Antibody contacts on a gene transfer agent family protein

A binder for this site has to cover greasy side chains on helices and loops while also satisfying the exposed backbone groups and charged residues among them. Burying nonpolar surface is generally favorable, but burying a polar group without a partner carries a cost. Our target is a gene transfer agent family protein, possibly a single domain of it, and our binder is an antibody Fv.

Target: MDFDDQLRRYFATDDLMSVTPDVLASGIEHMRVDFGLAQDGERRFALWAMLHMFGAAPDLDVAFDNEEDRNSARNLMELLERAAPE

Starting design: VH: EVQLQQSGPELVKPGASVKVSCKASGYTFTSYGMYWVKQNHGESLEWIAYIYDGGGSSFYNQKFQGKATVTLDKSSSTAFMHLNSLTSEDSAVYYCARGLASPDFWGQGTLVTVSA VL: QAVVTQESALTTSPGETVTLTCRSSTGAITKWHFANWVQEKPDHLFSGLIGVTSIRFPGVPARFSGSLTGDKAVLTITGAQTEDEAIYFCALYLAPRLVFGGGTKLTVL

In silico complex, binder last:
Amino acid sequence: MDFDDQLRRYFATDDLMSVTPDVLASGIEHMRVDFGLAQDGERRFALWAMLHMFGAAPDLDVAFDNEEDRNSARNLMELLERAAPE
Amino acid sequence: EVQLQQSGPELVKPGASVKVSCKASGYTFTSYGMYWVKQNHGESLEWIAYIYDGGGSSFYNQKFQGKATVTLDKSSSTAFMHLNSLTSEDSAVYYCARGLASPDFWGQGTLVTVSA
Amino acid sequence: QAVVTQESALTTSPGETVTLTCRSSTGAITKWHFANWVQEKPDHLFSGLIGVTSIRFPGVPARFSGSLTGDKAVLTITGAQTEDEAIYFCALYLAPRLVFGGGTKLTVL
Repeated sequence: MDFDDQLRRYFATDDLMSVTPDVLASGIEHMRVDFGLAQDGERRFALWAMLHMFGAAPDLDVAFDNEEDRNSARNLMELLERAAPE
Repeated sequence: EVQLQQSGPELVKPGASVKVSCKASGYTFTSYGMYWVKQNHGESLEWIAYIYDGGGSSFYNQKFQGKATVTLDKSSSTAFMHLNSLTSEDSAVYYCARGLASPDFWGQGTLVTVSA
Repeated sequence: QAVVTQESALTTSPGETVTLTCRSSTGAITKWHFANWVQEKPDHLFSGLIGVTSIRFPGVPARFSGSLTGDKAVLTITGAQTEDEAIYFCALYLAPRLVFGGGTKLTVL
């Protein structure tokens, strides 16, 4: 949910605009690995949402085992399509 | 060195279909998504679609729903865009561009001409 | 439906600093719009310059920089070169959509 907390974890800064291309790519790859290992539902959704913001999220059928989580993800996709986060 | 090599120009009649290819090299193909962009008469750009290999997810501009279909072939590191039921309004240069959120490397473009 | 607006044309001289702007009809451009800048040179030669507002892609000259100023995204060319004569598009990202501006024709005389 809090994208700034995810920025600090994966990019060592809450200022995404100060990140180099190499750090950006490695941070995204780190998020992919952590998503594959995560077992906690809230953490999986937060990682998926951040990956989606970078265009690097797995398909919903691959990402989530249940329809409720898939529907929550679809709702987020629709919100982000209309307006970027603030 | 990153390269995106697109298939050659197409001259087709109204109602035909074309399949544009975009062969990628110089990077891990599955680590980046592929954007498809239309350039109208050498001026404005329109986003058509985006495809990323994280389970085959593809996203389309509503304007191109039903017109364009994008796919990936991981074994050949090639992205494809199929355009159906072509009309003169589809005559344009079409580009592939790789990226995550931001396209960085662009293909050379594929001219599609629909002779009416 | 976001409409992205750019100056249609700008003229500068070699060595001068020029600023290109990018605005959205829906409000202020933020870091999450991932504003990006693309250069089109003659014969449909497209190159990405900047992504995520300010991240310069590898191989892009240091004279190109991107930022957010007020409600706008800005591309600054510090010390323009004659080879910088091109059309510059900005694009905003609304995951995963791209919305392109109309492009700015930069003339360097």

Every structure and effect described here comes from a predictive model rather than an experiment, and real binding may differ. Numbering is sequential along each chain. Antibody residues are called heavy or light, and each mutant is built on and compared with the running best, initially the starting design.

Mutant 1. With heavy Tyr50Gln in place, the binder is predicted to underperform the running best. In CDR-H2, the tyrosine lies against target Gly55 and hydrogen-bonds to its backbone, whereas glutamine only grazes it. Heavy Ser31 and Tyr32 find new partners, but light Ser54 and Tyr93 each lose a hydrogen bond to target backbone. Although glutamine can form hydrogen bonds, it probably lacks the reach and flat surface needed here.

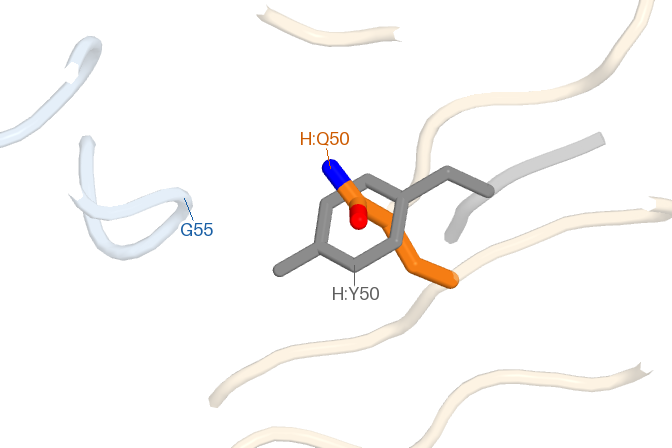
Heavy Tyr50Gln beside target Gly55, with the old side chain in gray, the new one in orange and target residues in blue. Dashes in these pictures mark polar contacts in a single prediction; the discussion ignores those that don't recur across predictions.

Mutant 2. Due to heavy Tyr52Gly and Gly54Asp, the predicted interaction is severely undermined, and the model cannot place the antibody reliably. In the running best, heavy Tyr52 hydrogen-bonds to target Arg32 and covers the loop from Gly55 to Ala57, while heavy Gly54 makes no stable contact. This CDR-H2 pair removes a ring and adds a charge, and we cannot separate the two effects from this mutant.

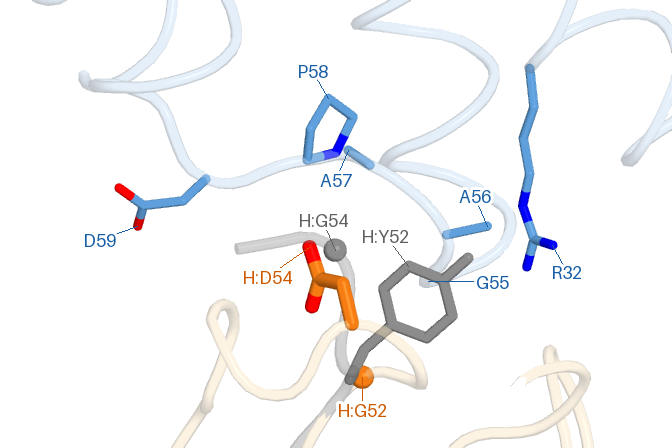
Heavy Tyr52Gly and Gly54Asp, laid onto the earlier pose, with target Arg32 and Gly55 through Asp59.

Mutant 3. The modelled effect of light Lys31Arg and Leu94Gly is a large drop in target engagement, with no dependable binding geometry. Light Lys31, in CDR-L1, forms a salt bridge with target Asp4, hydrogen-bonds to the Asp14 backbone and leans on Met17. Light Leu94, in CDR-L3, touches target Ala83. Arginine keeps the charge but changes its shape, and glycine removes a side chain and loosens the backbone. Either could be responsible.

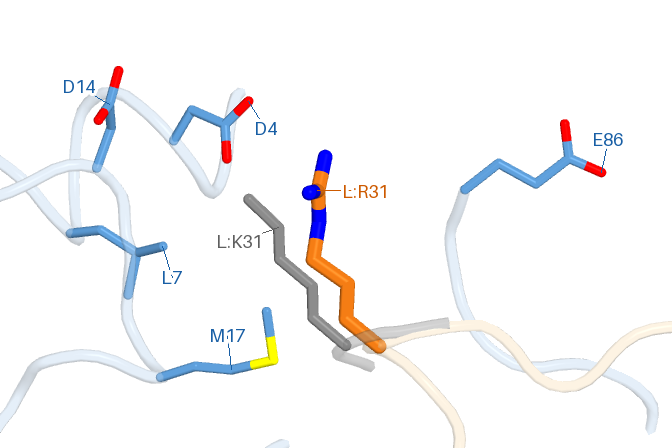
Light Lys31Arg, laid onto the earlier pose, near target Asp4, Asp14 and Met17.

Mutant 4. In the presence of heavy Gly54Asp alone, predicted binding is greatly diminished, and the complex has no trustworthy arrangement. The glycine has no stable contact to lose, so the cause may be a backbone shape that favors glycine, or a carboxylate brought near target Asp59. Since this mutation does such damage by itself, mutant 2 says little about heavy Tyr52.

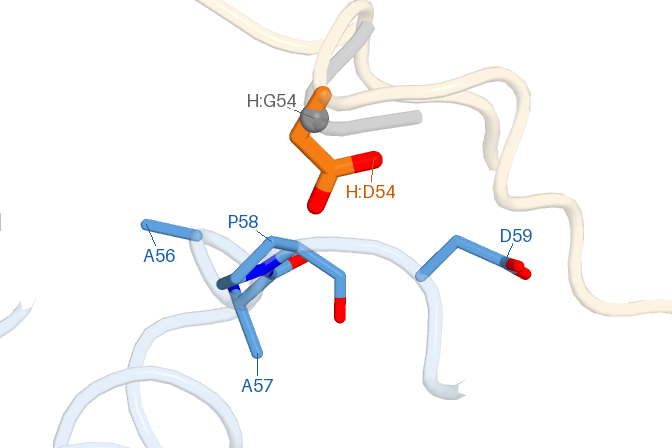
Heavy Gly54Asp, laid onto the earlier pose, beside target Ala56 through Asp59.

Mutant 5. With heavy Tyr52Thr and light Pro96Leu in place, the binder is expected to fall far short of the running best, and its position becomes uncertain. Threonine keeps a hydroxyl but is probably too short to span target Arg32 and the Gly55 loop as tyrosine does. Light Pro96 only brushes target His52, yet its ring may hold CDR-L3 in shape, so the blame remains unassigned.

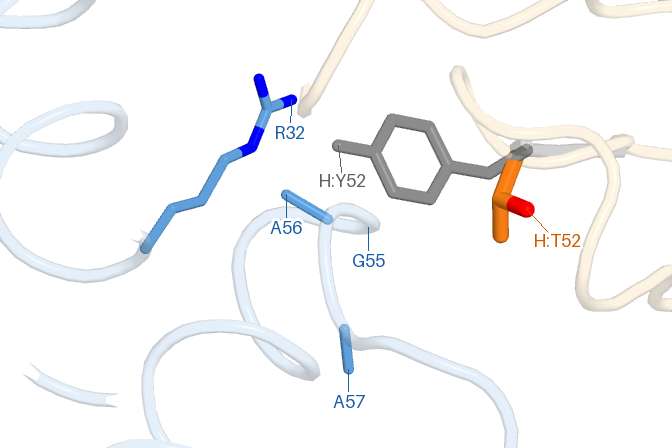
Heavy Tyr52Thr, laid onto the earlier pose, with target Arg32, Gly55, Ala56 and Ala57.

Mutant 6. Due to heavy Tyr50Leu and Gly54Pro, the computed interaction is badly weakened, leaving no credible model of the complex. Leucine cannot reproduce the tyrosine's hydrogen bond to the target Gly55 backbone, and proline restricts the backbone where glycine leaves it free. Both concerns fit the earlier mutants at these positions, though neither is isolated here.

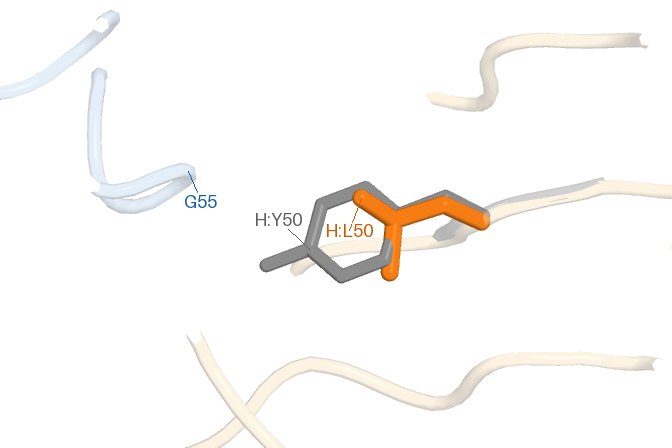
Heavy Tyr50Leu, laid onto the earlier pose, next to target Gly55.

Mutant 7. The predicted effect of heavy Phe59Arg and Ala101Val is sharply reduced engagement, and the model settles on no clear placement. Heavy Phe59, in CDR-H2, rests on target His52 and Met77. Heavy Ala101, in CDR-H3, sits against target Phe54, close enough for a hydrogen bond between their backbones. Arginine may put a charge on a largely nonpolar patch, and branched valine may push the backbones apart.

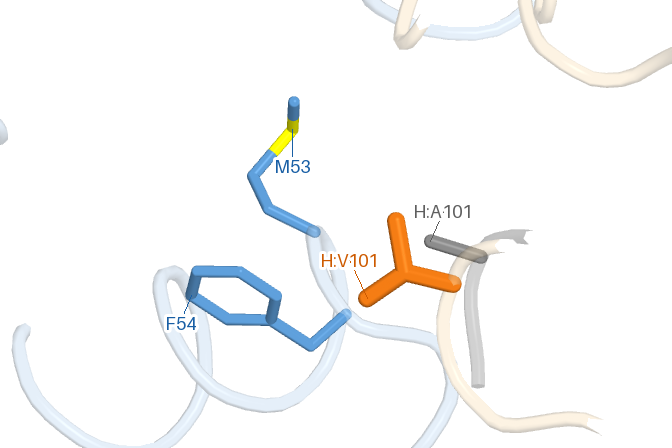
Heavy Ala101Val, laid onto the earlier pose, by target Met53 and Phe54.

Mutant 8. In the presence of light Ile55Ser and Ala95Pro, binding appears diminished in the model. In CDR-L2, serine trades the isoleucine's contact with target Pro21 for a hydrogen bond to the Val19 backbone. In CDR-L3, proline keeps the alanine's contact with target Met53 but loses His52, and light Arg97 stops resting against target Glu81. New heavy-chain contacts apparently fail to offset these losses.

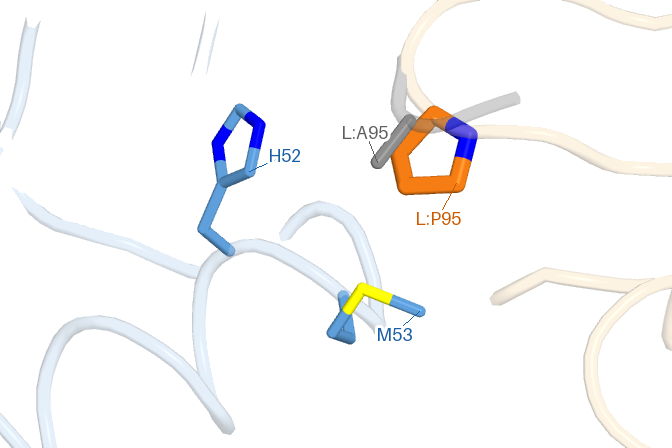
Light Ala95Pro with target His52 and Met53.

Mutant 9. With light Leu94Gly and Arg97Ile in place, the binder is predicted to do much worse than the running best, with no reliable orientation. Glycine gives up the leucine's contact with target Ala83, and isoleucine cannot replace the arginine's hydrogen bond to the target Glu81 backbone. Leu94Gly also occurs in mutant 3, which makes it a suspect, but it has a companion both times.

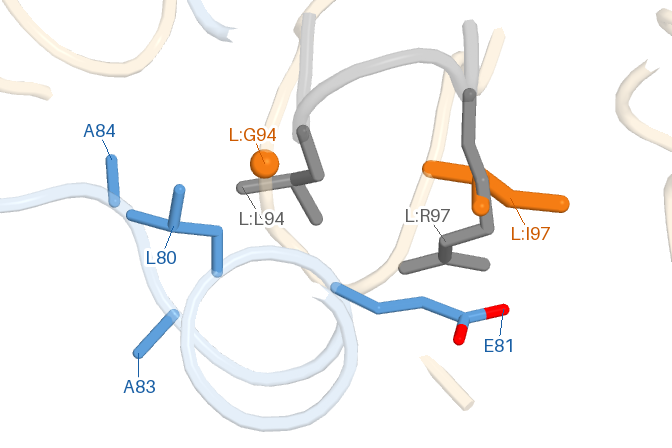
Light Leu94Gly and Arg97Ile, laid onto the earlier pose, near target Leu80, Glu81, Ala83 and Ala84.

Mutant 10. Due to light Ile55His, the predicted interaction is reinforced. Histidine lies against target Pro21 just as isoleucine does, so the local contact does not explain the gain. Elsewhere, the heavy Gly54 backbone now hydrogen-bonds to target Arg32, light Thr30 bonds to the target Pro85 backbone, and light Lys31 meets target Leu16, while light Ser54 loses its bond to target Met17. The antibody may be seated a little differently. This mutant becomes the running best.

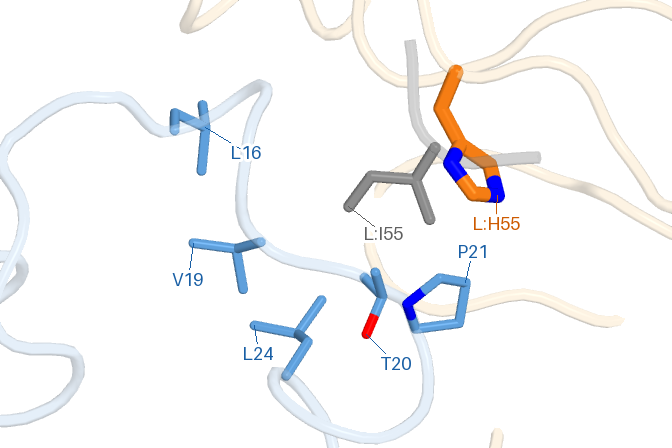
Light Ile55His among target Leu16, Val19, Thr20, Pro21 and Leu24.

Mutant 11. The computed effect of light Trp32Leu and Leu94Tyr is reduced engagement. The CDR-L1 tryptophan fills a hydrophobic cluster of target Phe3, Leu7, Leu16, Met50, Met53, Phe54 and Pro85. Leucine reaches target Glu86 but loses Leu7, Met50 and Phe54, and the salt bridge from light Lys31 disappears. Light Tyr94 only skims the region around target Glu81 and Ala83 that Leu94 contacts firmly. An underfilled cluster is a plausible cause, though unproven by a double mutant.

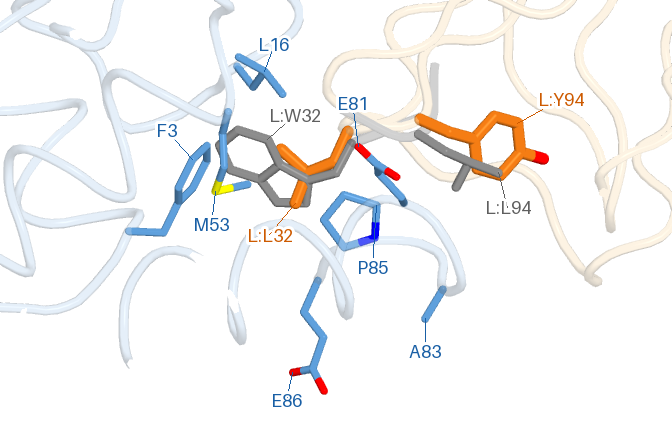
Light Trp32Leu and Leu94Tyr with target Phe3, Leu16, Met53, Glu81, Ala83, Pro85 and Glu86.

Mutant 12. In the presence of light Ala95Val, modelled binding falls steeply, and no convincing complex emerges. The alanine sits against target Met53, and valine adds just two methyl groups. We infer that this position has little spare room, or that CDR-L3 tolerates branching poorly here. Either fits the poorer prediction for the proline-bearing mutant 8.

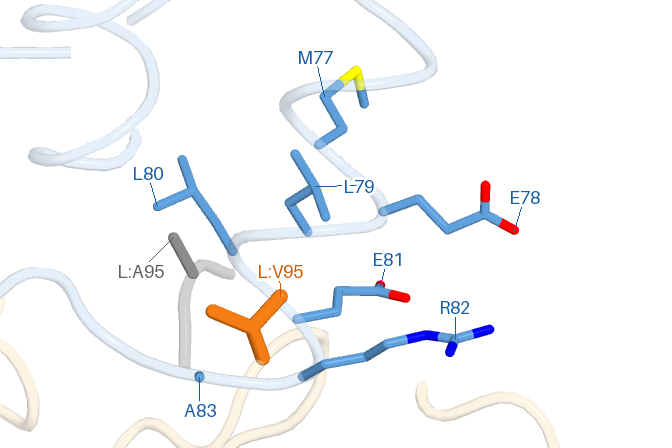
Light Ala95Val, laid onto the earlier pose, alongside target Met77 through Ala83.

Mutant 13. With light Lys31Val and Thr53Leu in place, the binder is expected to trail the running best by a wide margin. Valine touches target Met17 but forfeits the lysine's salt bridge to Asp4, hydrogen bond to the Asp14 backbone and contact with Leu16. In CDR-L2, leucine meets target Met17 much as threonine does. Light Trp32 also loses target Met50. The missing amine is the most evident explanation, although the leucine may contribute.

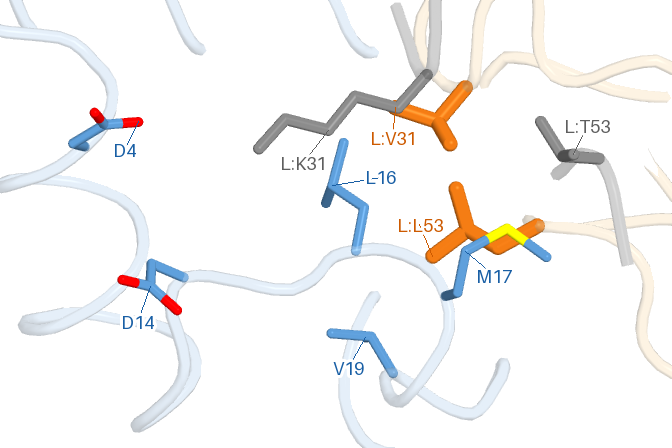
Light Lys31Val and Thr53Leu with target Asp4, Asp14, Leu16, Met17 and Val19.

Mutant 14. Due to light Thr53Asp and Leu94Phe, the modelled interaction is heavily undermined, and the antibody's placement is unresolved. Aspartate would put a charge beside nonpolar target Met17. Phenylalanine would put a rigid ring where leucine fits against target Glu81, Ala83 and Ala84. We cannot tell which matters more.

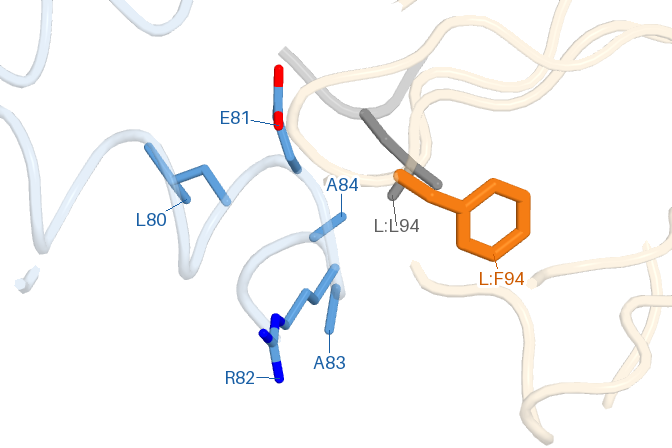
Light Leu94Phe, laid onto the earlier pose, beside target Leu80 through Ala84.

Mutant 15. The predicted effect of light Tyr93Arg and Leu94Tyr is improved engagement. Arginine keeps the old tyrosine's hydrogen bond to the target Met53 backbone but gives up its bond to Gly55. A positive side chain may suit the exposed carbonyls at this helix end. Light Tyr94 now lies against target Glu81 and Ala83, light His55 bonds to the target Met17 and Val19 backbones, and heavy Phe59 regains target His52. Leu94Tyr also occurs in mutant 11, so its value may depend on context. Both mutations join the running best.

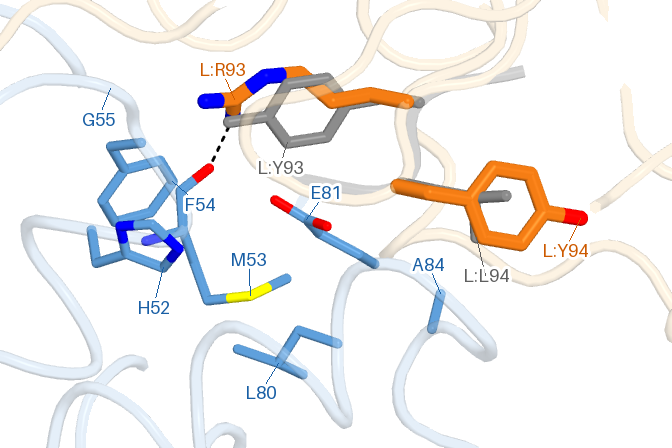
Light Tyr93Arg and Leu94Tyr with target His52 through Gly55, Leu80, Glu81 and Ala84.

Mutant 16. In the presence of heavy Tyr32Ser and light Thr53Gly, binding appears enhanced in the model. Neither residue at heavy 32, in CDR-H1, makes a stable contact, and glycine keeps only a trace of the threonine's contact with target Met17. The gains are elsewhere: heavy Ser57 bonds to the target Ala57 backbone, and light Lys31 reaches target Leu7 and Met17, while light His55 loses its Met17 bond and Thr20 contact. Smaller side chains may let the loops settle, but neither mutation can be credited alone. Both are kept.

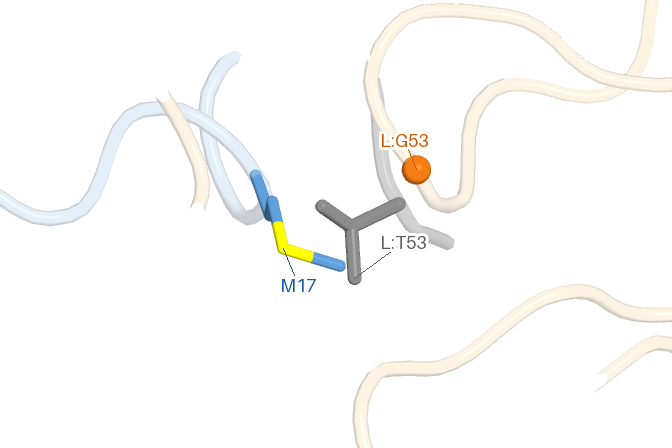
Light Thr53Gly next to target Met17.

The best design overall is mutant 16, which carries heavy Tyr32Ser and light Thr53Gly, Ile55His, Tyr93Arg and Leu94Tyr. Its interface is modelled with confidence, and it is predicted to bind far better than the starting design.

Final design: VH: EVQLQQSGPELVKPGASVKVSCKASGYTFTSSGMYWVKQNHGESLEWIAYIYDGGGSSFYNQKFQGKATVTLDKSSSTAFMHLNSLTSEDSAVYYCARGLASPDFWGQGTLVTVSA VL: QAVVTQESALTTSPGETVTLTCRSSTGAITKWHFANWVQEKPDHLFSGLIGVGSHRFPGVPARFSGSLTGDKAVLTITGAQTEDEAIYFCALRYAPRLVFGGGTKLTVL

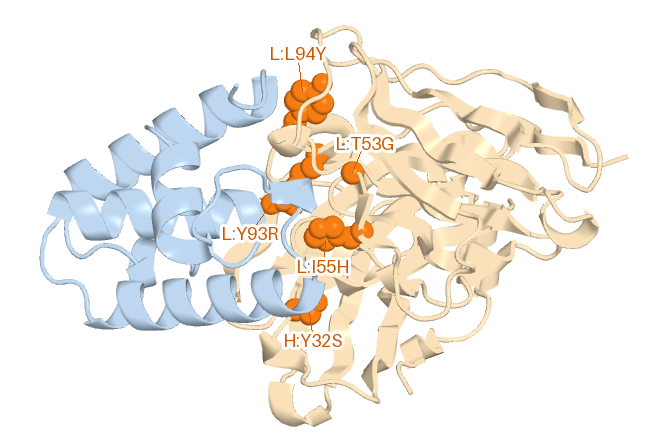
The whole final complex, with the target in pale blue, the binder in pale orange and side chains that differ from the start as orange spheres.

What does this target want from a binder? The predictions favor a large aromatic at light 32 for the hydrophobic cluster, with lysine at light 31 reaching target Asp4. They favor hydrogen-bond partners for exposed target backbone: tyrosine at heavy 50 for Gly55, histidine at light 55 for Val19, and arginine at light 93 for His52 and Met53, the last tested only alongside tyrosine at light 94. Heavy Tyr52, Phe59 and Ala101 and light Arg97 also carry the modelled interface, though each was changed only in a pair.

The predictions also favor small residues at certain positions, most clearly glycine at heavy 54 and alanine at light 95, and more tentatively glycine at light 53. They argue against aspartate at heavy 54, valine at light 95 and glutamine at heavy 50. With less certainty, they discourage shrinking the other contacting aromatics of CDR-H2 and CDR-L1, removing the charge at light 31, or leaving light 94 without a side chain.